# Minibinder replacements against a bacterial FlgO domain-containing protein

The target was a bacterial FlgO domain-containing protein.

Target sequence: MCNRIKIQYFSLMFVTFFTLSPLAAFAGNDPSIQGDLRTEIKIAMQALIERNTINDTYRLYDPIKGKLLHLQLVKLHEGIVKKGDYFVSCADFKDAAGNLVDLDFLVLQDGTKMIATQAIIHKANGKKRQYHLEG

Starting binder sequence: ESFNKLMKKVLKLHRQVRKLQEEKKQKQQQQGATEEAKALLKEIKRFIKYIRRKRNKAKKAKNKDKNEIEMLKFALEVLYLIRKRIRKVLQ

This is the structural model for those sequences.
């Protein structure tokens, strides 16, 4: 999801222009997630980041490397995906050495509140990891 | 000022507005609560002006940081949302 550039929708569901939208084969953003819902999901993601930020760096344990990463936010991804009963919102970070780390955030809905519960490393140092958030 | 510090303030304001929305629903119509909502609206308006200035400066910079611009845009989106919500609390 976060590693995909999901720029185009099937707005050409006039079905005659499939060749114009190779990126339309990727569903990295659910267009029904708009407005206040979208903003609240991203607020929940930012709240998780803030809760785990110490001395201006976001702390995330990387279980594959067995290390606590010190990350700085670089880029907010626009796309949000719904997977069953949870949402996924993504952002790019950099580590202390400047390497890019692509994170997926799991966001739950509790009534009118959105709650981000965890971040999972989707891509690190240009390598996509085999695990990802599933519904 | 770093984005982390700005976002910490944005998130605090979001929590304060949510609290006042819940208090209104529970019919807490004391004059003190109304004055708190007015003060919060004033603070949100000042912060919107500040973030707009930062975004406009970032857009005019010679070496534009597109990610900084997008992050400031998000902060403004949240501030516009909570401004709308606190105005409804005051109705």
């Amino acid at each position: 999801m976060c590693n995909r550039i999901k720029i185009q929708y099937f707005s050409l569901m006039f079905v005659t222009f499939f060749t114009l939208s190779p990126l339309a084969a990727f569903a990295g953003n659910d267009p029904s997630i708009q407005g206040d819902l979208r903003t609240e999901i991203k607020i929940a993601m930012q709240a998780l980041i803030e809760r785990n930020t110490i001395n201006d760096t976001y702390r995330l344990y990387d279980p594959i490397k067995g290390k606590l990463l010190h990350l700085q936010l670089v880029k907010l991804h626009e796309g949000i995906v719904k997977k069953g009963d949870y949402f996924v919102s993504c952002a790019d970070f950099k580590d202390a050495a400047g390497n890019l780390v692509d994170l997926d955030f799991l966001v739950l809905q509790d009534g009118t509140k959105m709650i981000a519960t965890q971040a999972i490393i989707h891509k690190a140092n240009g390598k996509k990891r085999q695990y990802h958030l599933e519904g | 000022e770093s984005f982390n510090k700005l976002m910490k303030k944005v998130l605090k304001l979001h929590r304060q507005v949510r609290k006042l929305q819940e208090e209104k629903k529970q019919k807490q119509q004391q004059q003190g609560a109304t004055e708190e909502a007015k003060a919060l609206l004033k603070e949100i308006k000042r912060f919107i002006k500040y973030i707009r200035r930062k975004r406009n400066k970032a857009k005019k910079a010679k070496n534009k940081d597109k990610n900084e611009i997008e992050m400031l845009k998000f902060a403004l989106e949240v501030l516009y949302l909570i401004r709308k919500r606190i105005r409804k609390v005051l109705q």

All structures and binding effects described here were computed, not measured.

## M to G at position 71

After replacement of the binder's M with G at position 71, the predicted interface was plausibly less stable. M71, in helix 3, had rested against target L73 and L76, whereas the variant could not be placed reliably on the target. Glycine probably gave up this hydrophobic contact and may also have loosened the helix. The starting design remained the parent sequence.

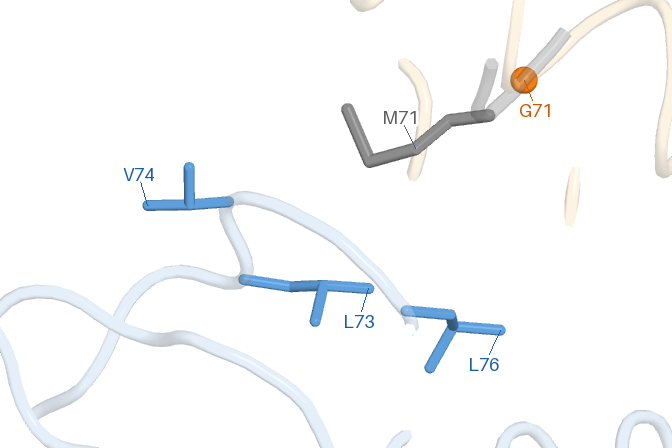
M to G at position 71, with the old side chain in gray, the new residue in orange and target L73, V74 and L76 in blue. Throughout, dashed lines are the polar contacts of just the one model drawn; only those that persist from model to model count as bonds in the text.

## M to T at position 7

Put simply, M to T at position 7 was predicted to make the binder stick less tightly. M7, in helix 1, had lain against target Q46, and the variant had no dependable binding geometry. Short, branched threonine may have lacked the reach of methionine and suited the helix less well. M7 was kept.

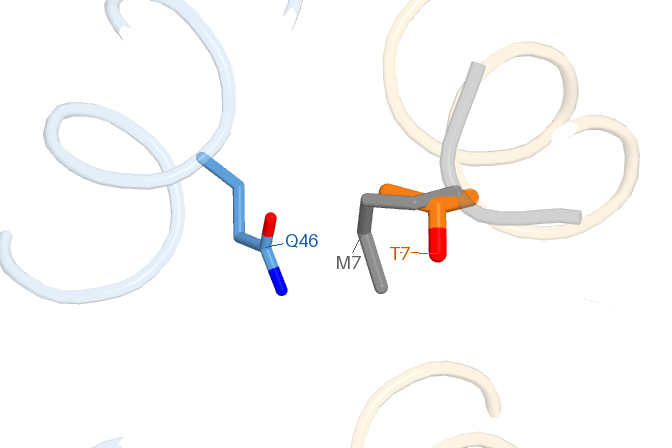
M to T at position 7, beside target Q46.

## V to A at position 78

Under V to A at position 78, predicted binding was better. Both residues touched target I43 from helix 3, and binder L81 gained contact with target E40. Alanine is smaller and favors helices, so it may have let this helix settle closer to the target. A78 entered the parent sequence.

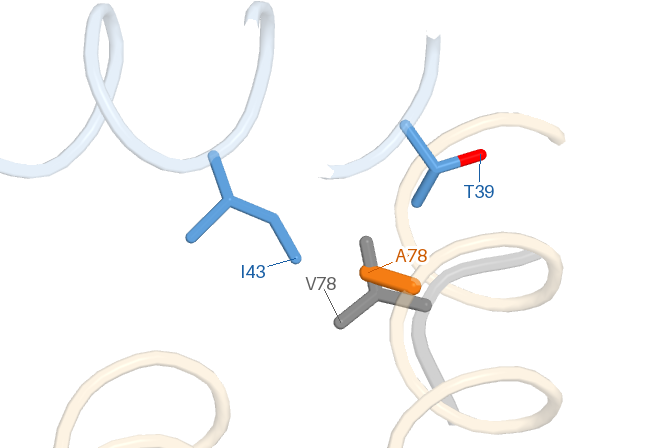
V to A at position 78, with target T39 and I43.

## L to H at position 11 and L to T at position 81

When L to H at position 11 and L to T at position 81 were introduced into the parent sequence, predicted binding declined sharply. Binder L11 had covered target Q46, A47 and E50, while binder L81 had met target D36, T39 and E40. No reliable complex emerged. More polar residues may have disrupted packing on both helices, though their effects could not be separated. Both leucines stayed.

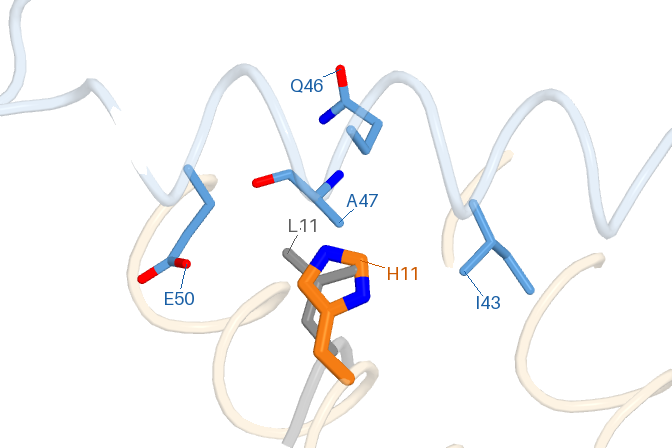
L to H at position 11, with target I43, Q46, A47 and E50.

## N to D at position 4 and R to I at position 85

Introducing N to D at position 4 and R to I at position 85 gave no clear shift in predicted binding. Binder N4's hydrogen bonds to target D56 gave way to neighboring negative charges. Binder I85 only grazed target E40, with which arginine had formed a salt bridge. Binder M71 gained contact with target V74, but the contacts did not readily explain why the losses cost so little. Neither replacement was kept.

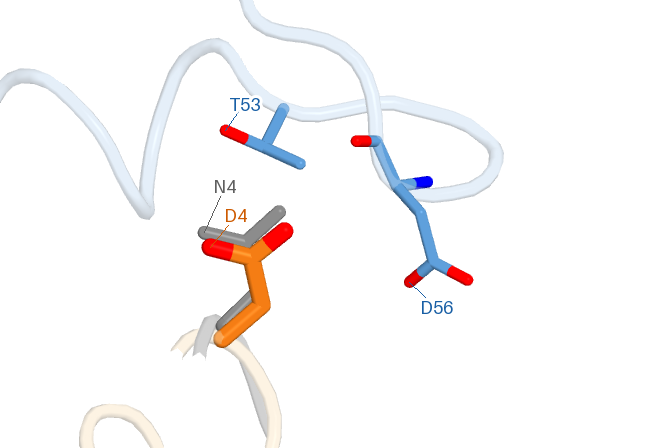
N to D at position 4, near target T53 and D56.

## N to Q at position 4 and L to D at position 11

After N to Q at position 4 and L to D at position 11, the modelled interface was plausibly less stable. Binder Q4 lost the hydrogen bonds and merely brushed target I49, T53, D56 and L73. Binder D11 retained packing only with target A47 and put a negative charge near target E50. Either change could have contributed, and the parent sequence stood.

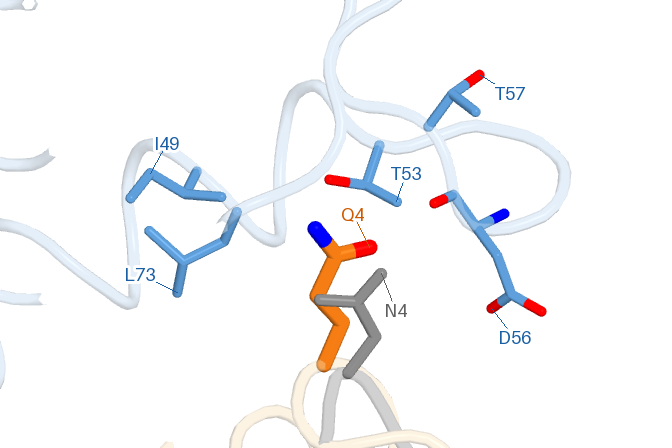
N to Q at position 4, with target I49, T53, D56 and L73.

## N to R at position 4 and E to D at position 70

N to R at position 4 with E to D at position 70 was predicted to make the binder stick more tightly. In place of asparagine's hydrogen bonds, binder R4 formed salt bridges with target E50 and D56 and lay along T53 and D56. Binder D70, like the glutamate before it, sat near the negative charge of target E78. Binder F3 also gained contact with target Q46, and binder M71 with target V74 and K75. A long, positive side chain in an acidic patch seemed the likelier cause, but no variant isolated it. Both replacements were carried forward.

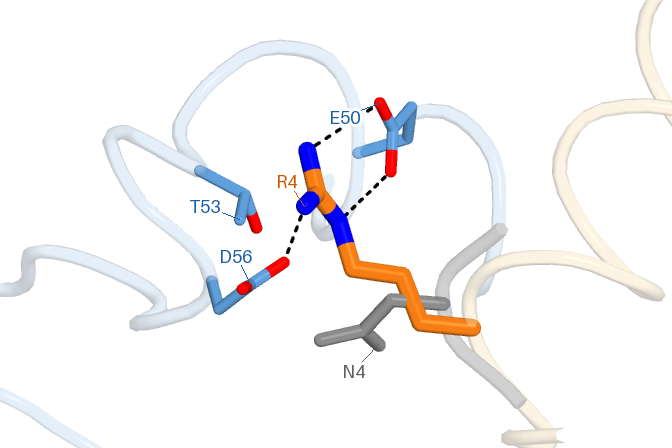
N to R at position 4, with target E50, T53 and D56.

## R to K at position 85

Under R to K at position 85, computed binding was essentially unaffected. Lysine preserved the salt bridge from helix 3 to target E40, suggesting that either positive side chain could serve. The parent sequence retained R85.

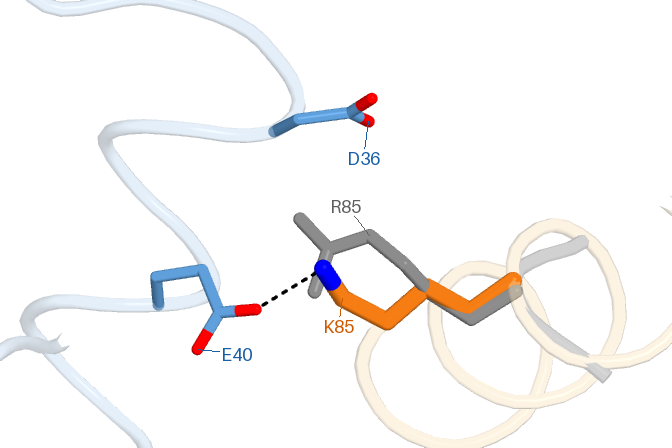
R to K at position 85, near target D36 and E40.

## M to E at position 71 and A to V at position 78

When M to E at position 71 and A to V at position 78 were introduced, predicted binding declined steeply. Binder M71 had spanned target L73, V74, K75 and L76, and binder A78 had touched target I43, but the variant found no trustworthy placement. A charge against the target's leucines was probably costly, and restoring valine undid an earlier gain. Neither replacement was retained.

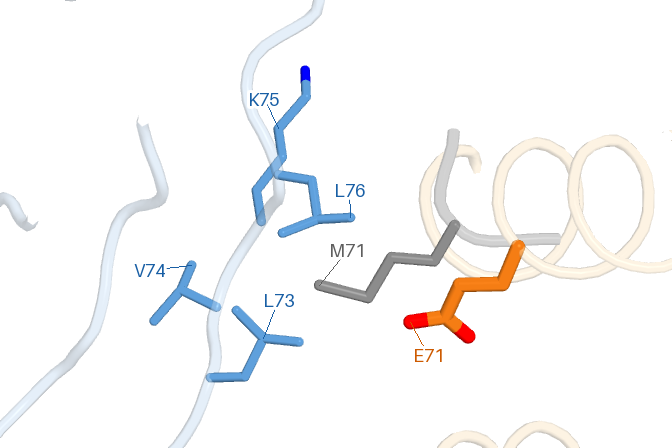
M to E at position 71, with target L73, V74, K75 and L76.

## L to M at position 11 and F to M at position 74

Introducing L to M at position 11 and F to M at position 74 brought a decline in predicted binding. Binder M11 kept leucine's partners, while binder M74 held target K42, Q46 and L76 but lost I43. Binder K8 gained a salt bridge with target E50, and binder R85 gained packing against target E40. Despite these additions, flexible methionine may have fitted less snugly at either site. The variant was dropped.

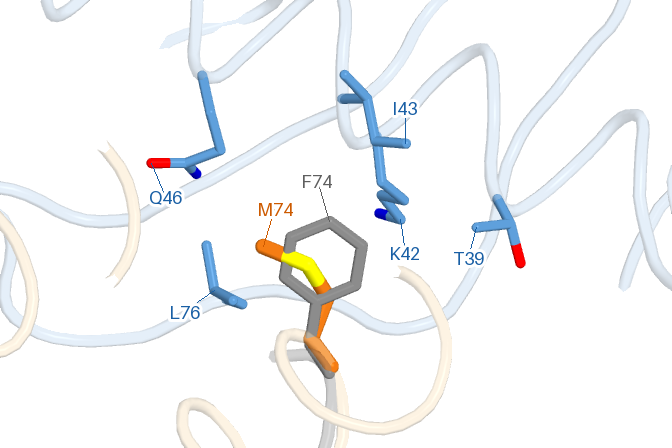
F to M at position 74, with target K42, I43, Q46 and L76.

## F to S at position 74

The predicted interface after F to S at position 74 was plausibly less stable. The ring on helix 3 had nestled among target K42, I43, Q46 and L76, whereas serine only skimmed L76. A small polar side chain probably left this space between the target's helix and strand unfilled. F74 stayed.

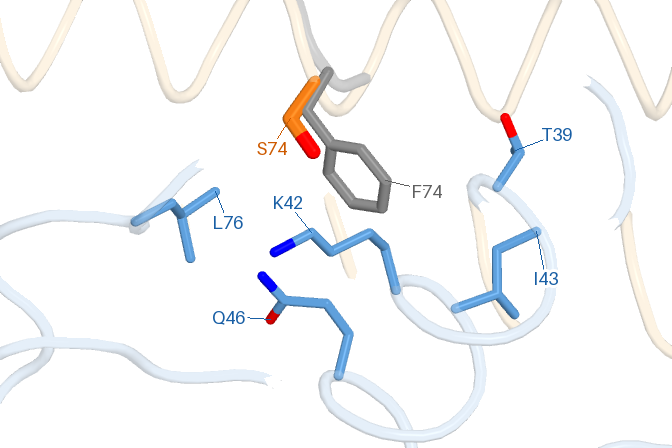
F to S at position 74, with target K42, I43, Q46 and L76.

## L to F at position 11

Put simply, L to F at position 11 was expected to make the binder stick less tightly. The ring kept target Q46, A47 and E50 and added I43. Binder K8 gained a salt bridge with target E50, while binder M71 lost contact with target K75. The extra bulk may have shifted the fit, although the contacts alone did not explain the decline. L11 was kept.

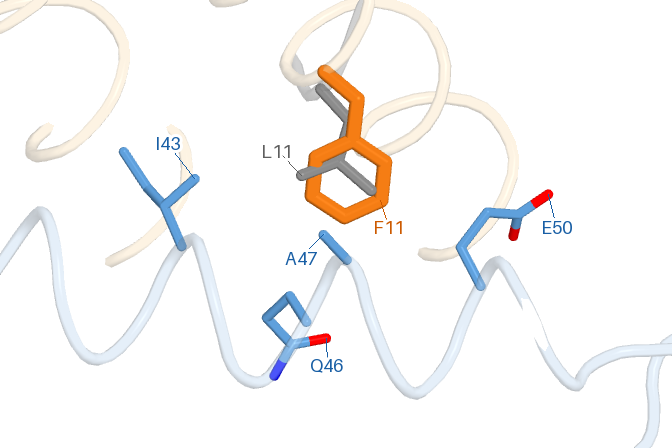
L to F at position 11, with target I43, Q46, A47 and E50.

## L to F at position 20

Under L to F at position 20, predicted binding was far better. Neither residue at this helix 1 site made lasting contact with the target. Elsewhere, binder R85 gained packing against target E40, and binder F3 lost contact with target Q46. These small shifts did not account for so large a gain, which may have come from an effect on the binder's own fold. F20 joined the parent sequence.

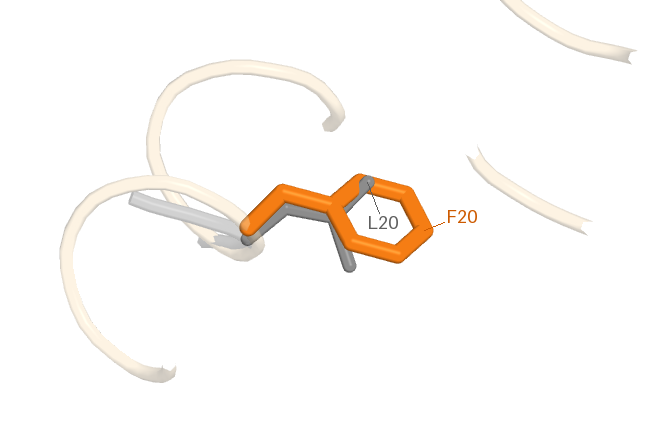
L to F at position 20, with no target residue close enough to be drawn.

## F to L at position 74

When F to L at position 74 was introduced into the parent sequence, modelled binding held about steady. Leucine kept target K42, Q46 and L76 but lost I43, and binder F3 regained target Q46. A sizable hydrophobic side chain apparently sufficed without an aromatic ring. The parent sequence kept F74.

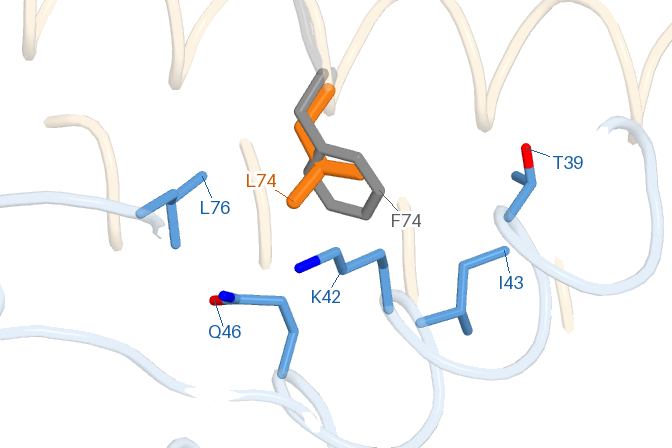
F to L at position 74, with target K42, I43, Q46 and L76.

## R to K at position 85, with F20 present

Introducing R to K at position 85, now alongside binder F20, produced no real shift in predicted binding. Lysine lost arginine's packing against target E40 but kept the salt bridge, so that packing seemed to matter little. R85 again stayed.

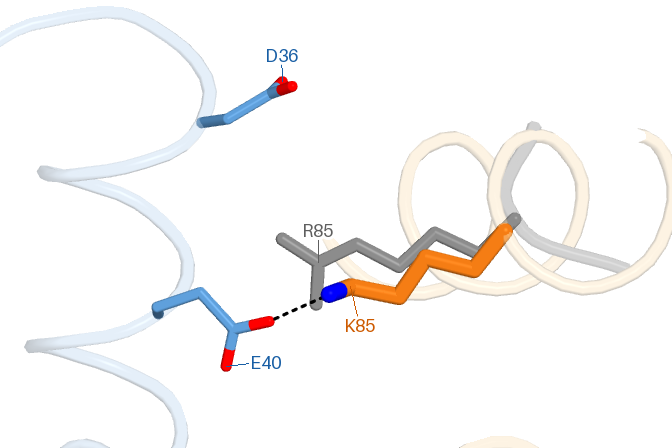
R to K at position 85, beside target D36 and E40.

## L to N at position 11 and H to F at position 14

After L to N at position 11 and H to F at position 14, the computed interface was plausibly far less stable. Binder N11 kept target A47 but lost Q46 and E50. Binder F14 still touched target I43 but could not supply histidine's hydrogen bond to target E40, and binder R85 lost its packing there too. Both replacements may have weakened the hold of helix 1, and neither was kept.

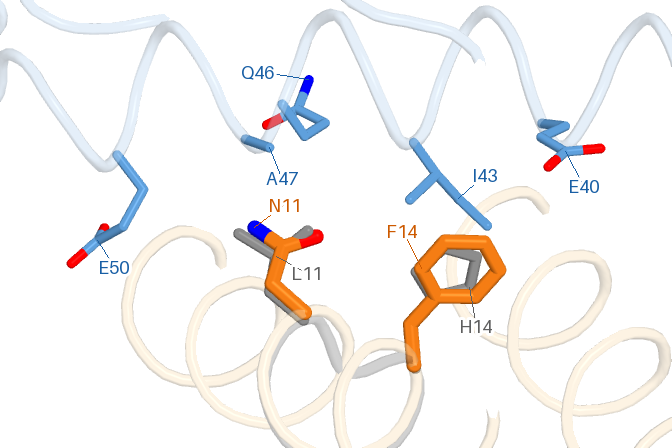
L to N at position 11 and H to F at position 14, with target E40, I43, Q46, A47 and E50.

## The final design

The best design combined N to R at position 4, L to F at position 20, E to D at position 70 and V to A at position 78. It was predicted to bind far better than the start, and its interface was modelled with confidence.

Final binder sequence: ESFRKLMKKVLKLHRQVRKFQEEKKQKQQQQGATEEAKALLKEIKRFIKYIRRKRNKAKKAKNKDKNEIDMLKFALEALYLIRKRIRKVLQ

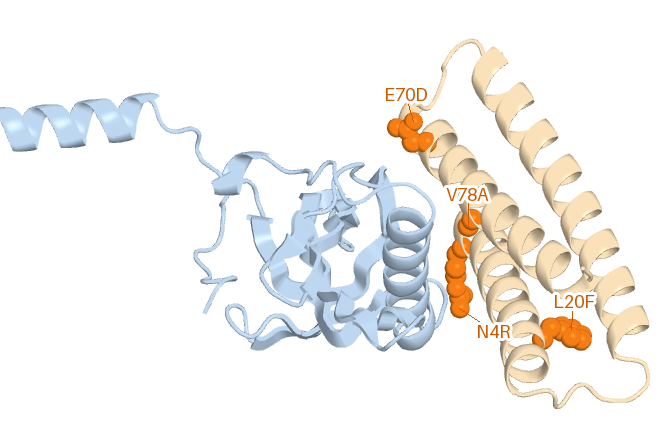
The final complex, with the target in pale blue, the binder in pale orange and the side chains that differ from the start as orange spheres.

## What the predictions favored

The predictions favored a hydrophobic center on binder helices 1 and 3: M71 against target L73 and L76, F or L at position 74 against target K42, Q46 and L76, M7 against target Q46, and L11 across target Q46, A47 and E50. Facing target I43, alanine was preferred to valine at position 78. Away from the interface, binder F20 was strongly favored.

Around this center, the favored design met the target's acidic residues with positive side chains: R4 at target E50 and D56, K84 at target D36, and R18 and R85 at target E40. Lysine served about as well at position 85, where even loss of the charge was tolerated in a paired replacement.

The predictions argued against glycine at binder position 71, threonine at 7, serine at 74 and phenylalanine at 11. Negative charge at 71 and polar residues at 11 also looked best avoided, although those were tested only alongside other replacements.